Side-chain replacements in a minibinder against a Kocuria DUF2087 protein

The target is a DUF2087 domain-containing protein from Kocuria, possibly represented here by a single domain. Its binding site is a largely hydrophobic surface formed by helices and neighbouring loops.

Target sequence: MPGLPVRWVDDVVAAVARRVVRPGEAVAESALNERLRMFVLDVAFFRRHAVDMGVLRRAPDGTRYELTED

Starting binder, 93 residues: DEVELELERRGDGLSVEVSRPRIERDPEGDRVRVRLHILLSARDPDSGEVYRLPLAYNILVPASRAAAAIREFRAFARELAEIALEAIERAAQ

This is the structural model for those sequences.
């Protein structure tokens, strides 16, 4: 049986990401880490998961993060 | 540290545990550091496995803002729990 319960984790991760990054904002990794540290224990895992699931993306220059617009 | 249960039984299979707030004075100023731990847990009804998502609130605020900061974070934790419950209920349909 596949691990279906991760969907609720994805939705929680997305909510936290939207709390710390505003629409249209491009945030440097260090600033994103500082904001995430306010809400999560494992910042690197959370940031990586948010990118993997598509709620955040790395900008083309590779140094910034931003919300994915849908 | 002792974990205080606040939002248990908000739906099938979700448990929310929130620790007692810890408040520490910042030695470099008149601010305080507010720390809470939150654990969201849900059991997969098919496999019986429990997935745990630990969250931690850690913020430096003026001492006069500490109580408000705790209330604001608890409201956010409740919002996250409701989001998780909706996702769990949707998956169960």
């Amino acid at each position: 049986m596949p691990g279906l319960p991760v969907r609720w984790v994805d939705d929680v991760v997305a909510a936290v990401a939207r709390r710390v990054v505003r629409p249209g904002e491009a945030v440097a990794e260090s600033a994103l880490n500082e904001r995430l540290r306010m809400f999560v224990l494992d910042v690197a895992f959370f940031r990586r998961h948010a990118v993997d699931m598509g709620v955040l993306r790395r900008a083309p220059d590779g140094t910034r993060y931003e919300l994915t617009e849908d | 540290d002792e974990v205080e249960l606040e939002l248990e039984r908000r739906g099938d299979g979700l448990s929310v545990e929130v620790s007692r707030p810890r408040i520490e004075r910042d030695p470099e100023g008149d601010r305080v550091r507010v720390r809470l731990h939150i654990l969201l847990s849900a059991r997969d009804p098919d496999s019986g496995e429990v997935y745990r998502l630990p969250l931690a609130y850690n913020i430096l605020v003026p001492a006069s803002r500490a109580a408000a900061a705790i209330r604001e974070f608890r409201a956010f934790a409740r919002e996250l729990a409701e989001i998780a419950l909706e996702a769990i209920e949707r998956a169960a349909q």

The binder's helix and strands cover target Trp8, Val12 and Val16, while one strand forms backbone hydrogen bonds along target Met38 to Val40. All structures are computed, and each effect comes from comparing predicted interfaces, not from measurement. Each round modifies the parent, the best design so far. Replacements always refer to the binder.

Round 1. N58T/F76T replaces Asn58, whose backbone bonds to target Met38, and Phe76, which rests on target Val16, Arg19 and Phe39. Predicted binding is greatly reduced, and no reliable complex emerges. Threonine probably covers too little of the surface beneath the helical Phe76.

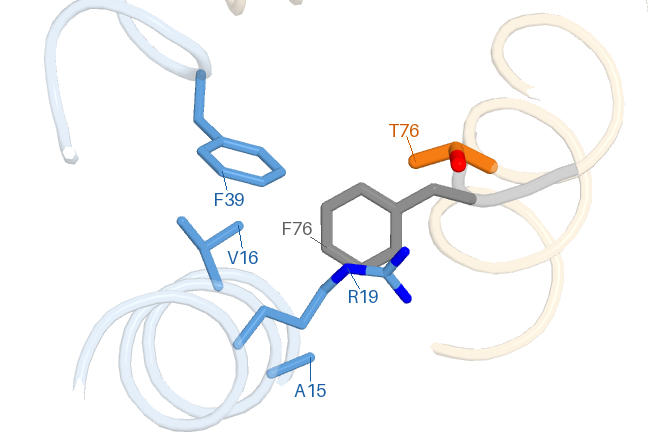
F76T beside target Val16, Arg19 and Phe39, with the old side chain gray, the new one orange and target residues blue. In every panel, a dashed line is a polar contact in that particular model; some don't hold up in repeat predictions, and the text doesn't count them.

Round 2. L53E/L80I alters strand residue Leu53, against target Trp8, Val9 and Val12, and helix residue Leu80, against target Val12 and Val16. The pair sharply reduces predicted binding and leaves the binder's placement uncertain. Burying a charge among nonpolar groups is a likely cost, although isoleucine may contribute.

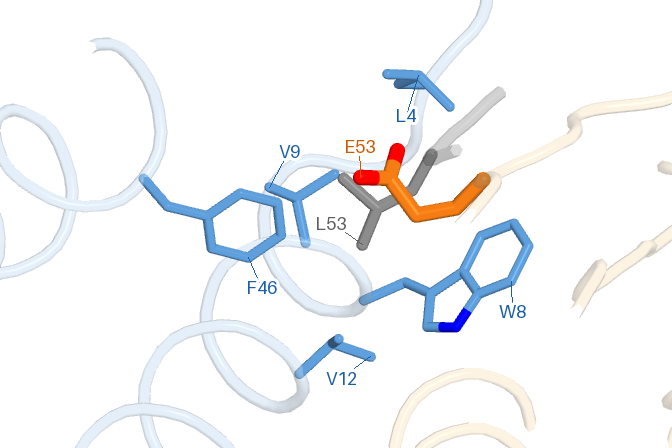
L53E with target Trp8, Val9 and Val12.

Round 3. Y57I/A84V changes Tyr57, which lies on target Phe39, and Ala84, which faces target Trp8. Predicted binding is much reduced, with no dependable arrangement of the chains. Valine may crowd the tryptophan, and it suits a helix less well than alanine.

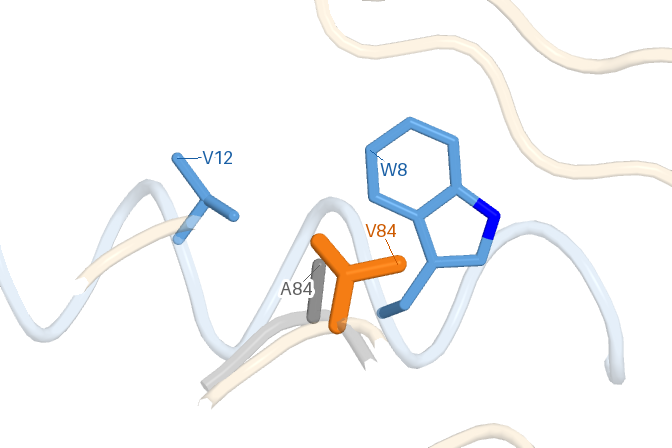
A84V with target Trp8 and Val12.

Round 4. F76W/A84W places tryptophan at the helix positions touching target Val16, Arg19 and Phe39 (Phe76) and target Trp8 (Ala84). A large reduction in predicted binding follows, without a trustworthy complex. The bulky rings may hold the helix away from the target.

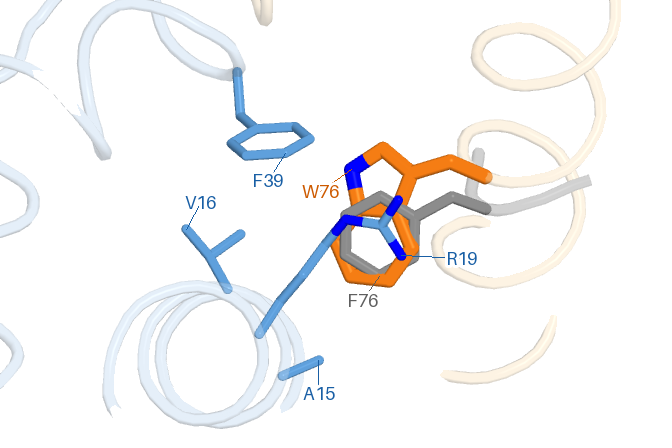
F76W among target Ala15, Val16, Arg19 and Phe39.

Round 5. Y57L/I83K replaces Tyr57, on target Phe39, and Ile83, which the helix sets against target Asp11. Predicted binding is strongly reduced, and the binder finds no clear position. Lysine could in principle pair with the aspartate, but may sacrifice nonpolar packing.

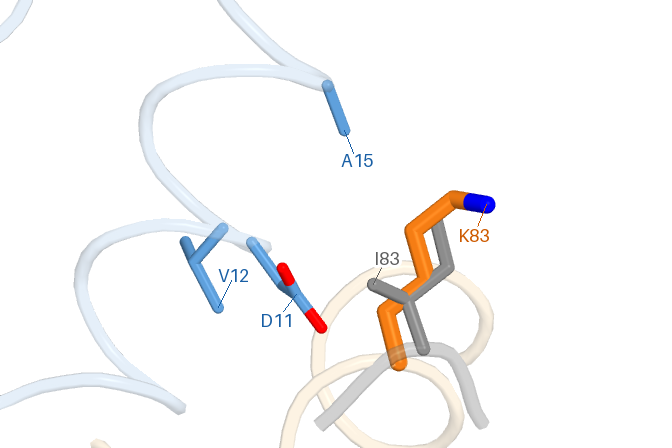
I83K near target Asp11, Val12 and Ala15.

Round 6. Y51M/F76I changes strand residue Tyr51, on target Trp8 and Val9, along with Phe76, on target Val16, Arg19 and Phe39. Predicted binding is reduced. Met51 retains only target Trp8, Ile76 loses target Val16, and binder Tyr57 leaves target Phe39. A new salt bridge between binder Glu79 and target Arg19 apparently cannot offset the thinner packing.

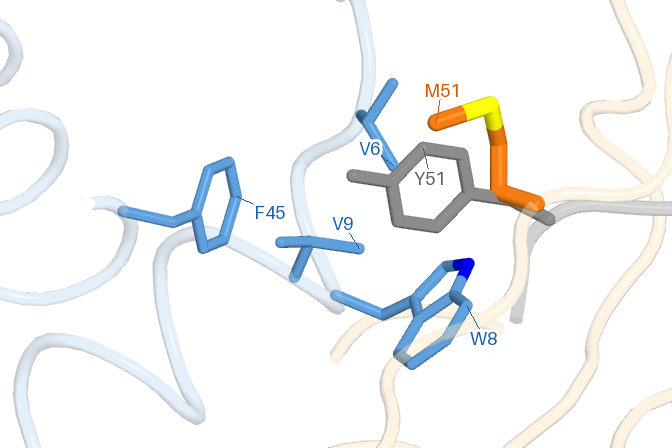
Y51M with target Val6, Trp8 and Val9.

Round 7. L40A/R90N shortens Leu40, which reaches from a strand to target Trp8 and Val12, and replaces Arg90, which has no consistent target contact. The modelled complex becomes unreliable, with predicted binding greatly reduced. A cavity beside the tryptophan is a plausible cause.

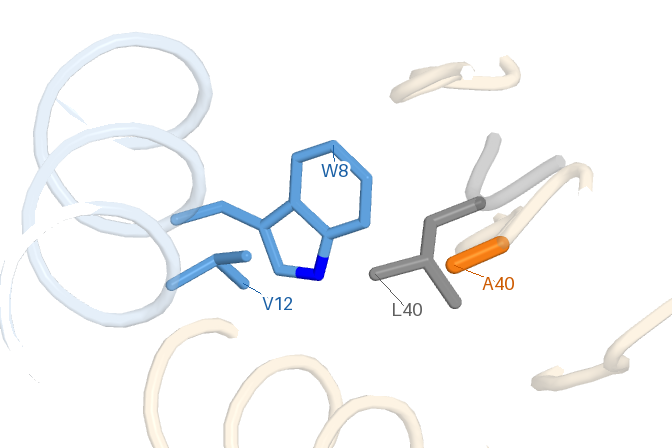
L40A with target Trp8 and Val12.

Round 8. Y51E/F76P again replaces the rings against target Trp8 and Val9 (Tyr51) and target Val16, Arg19 and Phe39 (Phe76). Predicted binding is heavily reduced, and no credible complex forms. Proline can disrupt the helix, while glutamate brings charge to a nonpolar patch, so either could be responsible.

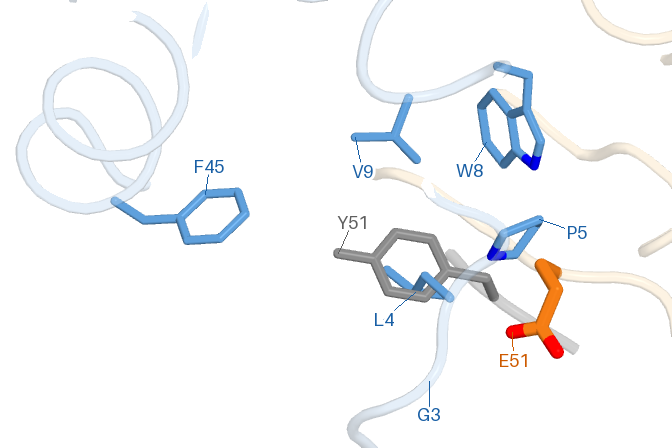
Y51E near target Pro5, Trp8 and Val9.

Round 9. L80S/R90Y exchanges Leu80, on target Val12 and Val16, and Arg90, which lacks a regular partner on the target. The result is much reduced predicted binding and an uncertain docking position. A small, polar serine probably leaves the valines poorly covered.

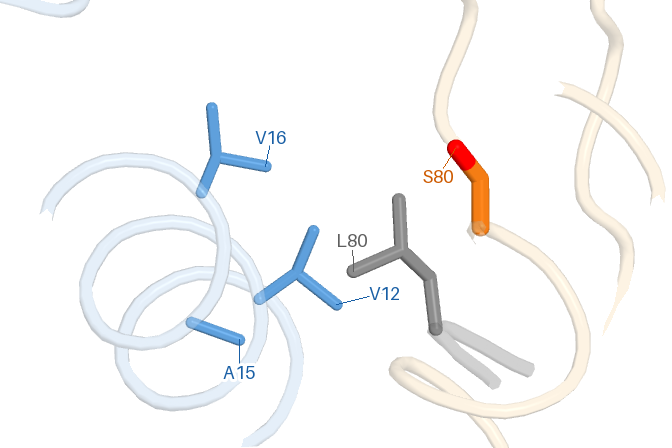
L80S with target Val12, Ala15 and Val16.

Round 10. N58F/A87Y introduces rings at Asn58, backbone-bonded to target Met38, and at Ala87, which touches target Trp8 from the helix. Predicted binding is markedly reduced, with no convincing complex. Tyrosine may be too large for the space beside the tryptophan, though its effect is not isolated.

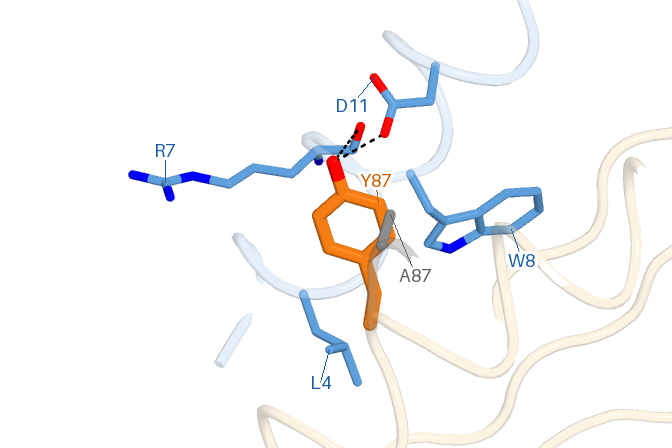
A87Y near target Arg7, Trp8 and Asp11.

Round 11. Y51H/A87S replaces Tyr51 and Ala87, both in contact with target Trp8, the former also with target Val9. Predicted binding is improved, and this design becomes the parent. His51 lies against target Val6 and Trp8. Ser87 packs against target Trp8 and Asp11, hydrogen bonding to the former's backbone and to the aspartate. The pair plausibly adds polar anchoring while preserving close packing, but neither replacement can be credited alone.

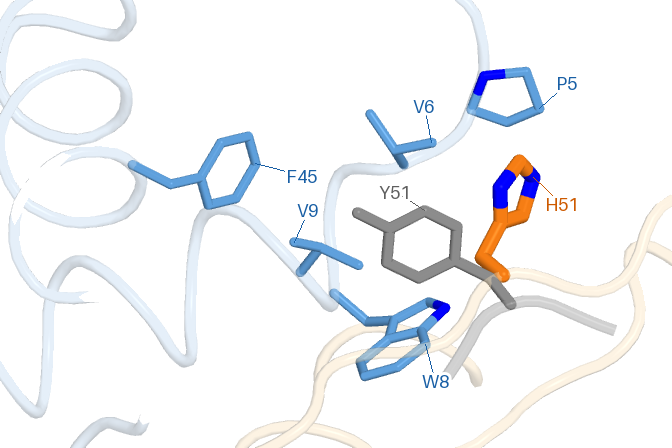
Y51H with target Val6, Trp8 and Val9.

Round 12. L40V/F76D changes Leu40, on target Trp8 and Val12, and Phe76, on target Val16, Arg19 and Phe39. Predicted binding is greatly reduced. Val40 keeps only target Trp8, and binder Asn58 loses its backbone bond to target Met38. Binder Asp76 and Glu79 form salt bridges with target Arg19, but charge pairing seems a poor substitute for the ring's packing.

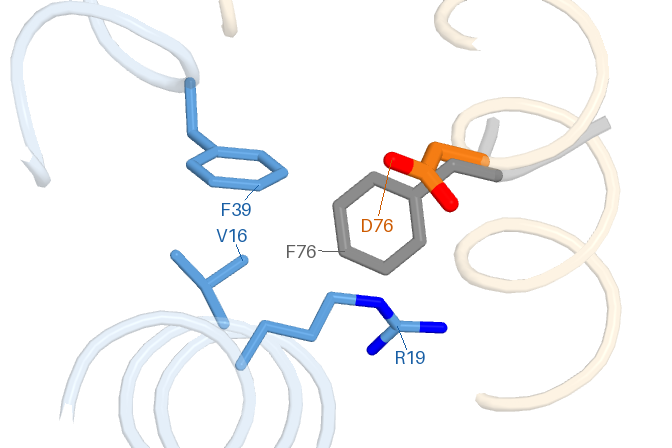
F76D with target Val16, Arg19 and Phe39.

Round 13. L40F/N58T replaces Leu40, against target Trp8 and Val12, and Asn58, backbone-bonded to target Met38. The combination improves predicted binding and is carried forward. Phe40 contacts only target Trp8, while Thr58 keeps the backbone bond, so the contacts alone do not explain the gain. Aromatic packing and threonine's preference for strands may help. The tolerance of Thr58 here points to F76T as the likelier liability in round 1.

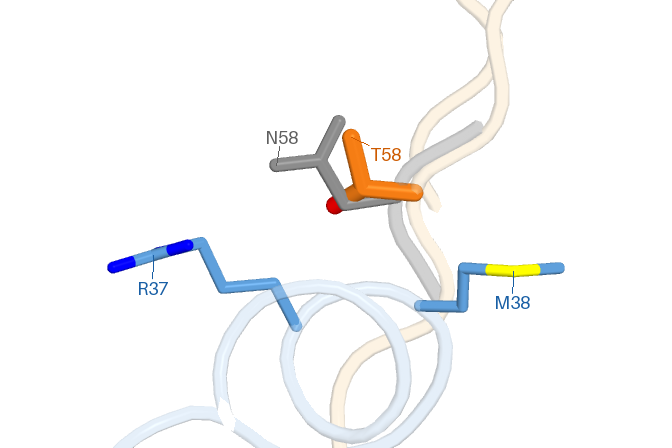
N58T beside target Arg37 and Met38.

Round 14. D44P/A56E alters Asp44, which has no persistent target contact in this parent, and Ala56, which touches target Leu41 and bonds to the backbone of target Phe39 and Val40. Predicted binding is essentially unchanged, so the parent stays. Pro44 makes no lasting contact either, and Glu56 keeps target Phe39 and Leu41 but loses the Val40 bond. Enough of the strand pairing apparently survives.

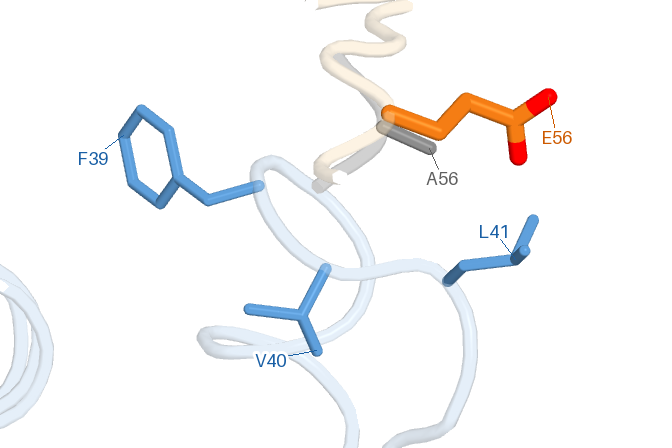
A56E along target Phe39, Val40 and Leu41.

Round 15. Y57L/A91E replaces Tyr57, on target Phe39, and Ala91, a helix residue without a stable target contact. With predicted binding improved, the variant becomes the parent. Leu57 still packs against target Phe39, and Glu91 reaches target Arg7. Opposite charges may help there, although no salt bridge is seen and the replacements are not separated. Leucine's acceptance suggests that I83K was the greater problem in round 5.

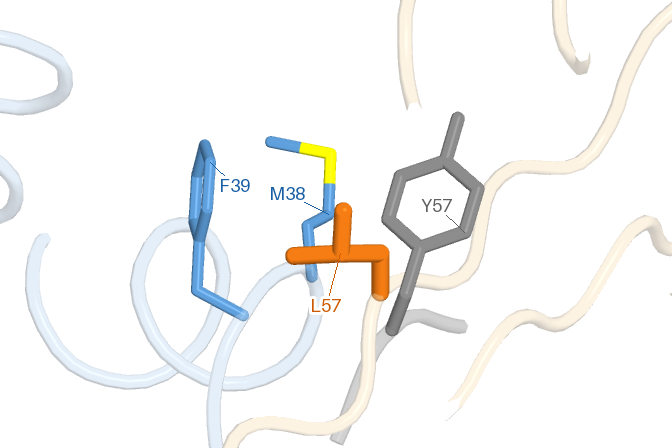
Y57L with target Met38 and Phe39.

Round 16. S41A/I83V changes strand residue Ser41, which only grazes target Trp8, and Ile83, against target Asp11. Predicted binding remains about the same, and the parent is retained. Ala41 stays marginal, while Val83 touches target Asp11 and Val12. A smaller nonpolar side chain seems adequate here.

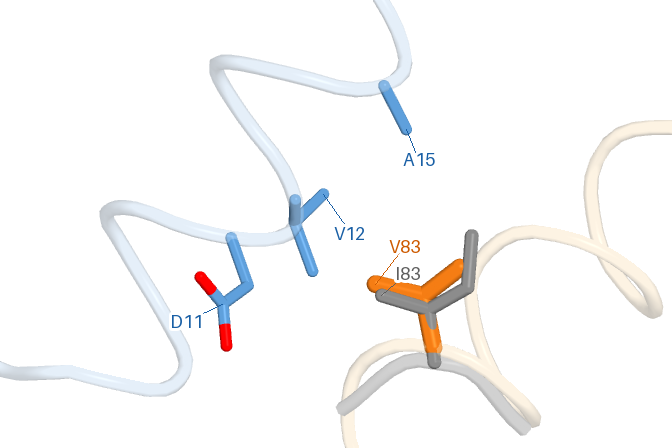
I83V with target Asp11, Val12 and Ala15.

The best design comes from round 15 and carries L40F/Y51H/Y57L/N58T/A87S/A91E. Its interface is modelled with confidence, and its predicted binding is greatly improved over the start.

Final sequence: DEVELELERRGDGLSVEVSRPRIERDPEGDRVRVRLHILFSARDPDSGEVHRLPLALTILVPASRAAAAIREFRAFARELAEIALESIEREAQ

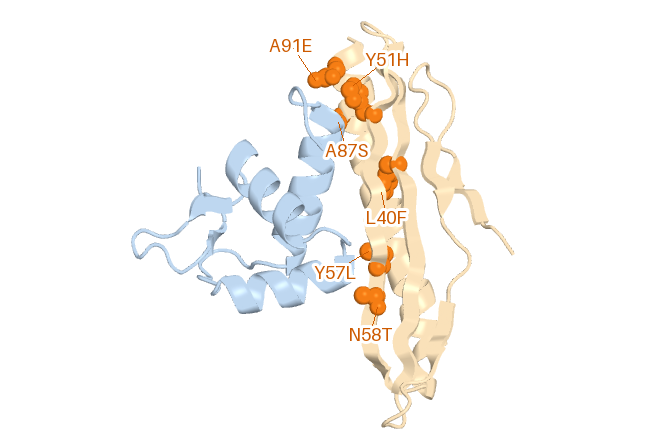
The final complex, with the target pale blue, the binder pale orange and side chains that differ from the start as orange spheres.

The predictions favor a binder that encloses target Trp8, using rings at positions 40 and 51, small residues at 42 and 84, and the nonpolar Leu53 and Ile88. Binder Leu53 and Leu80 cover the target's helical valines, and Phe76 spans target Val16, Arg19 and Phe39. Every variant lacking Phe76 has reduced predicted binding, although each carries a second replacement.

Along the target's Met38 to Leu41 segment, the models favor backbone pairing through binder positions 56 and 58, with a hydrophobic residue at 57 and a strand-compatible threonine at 58. Polar groups fit best at the rim, where a small hydrogen-bonding serine at 87 meets target Trp8 and Asp11, and glutamate at 91 meets target Arg7. The predictions argue against charge at 51, 53, 76 or 83, bulk at 84 or 87, shrinking 40 or 80, and trading hydrophobic packing for salt bridges to target Arg19.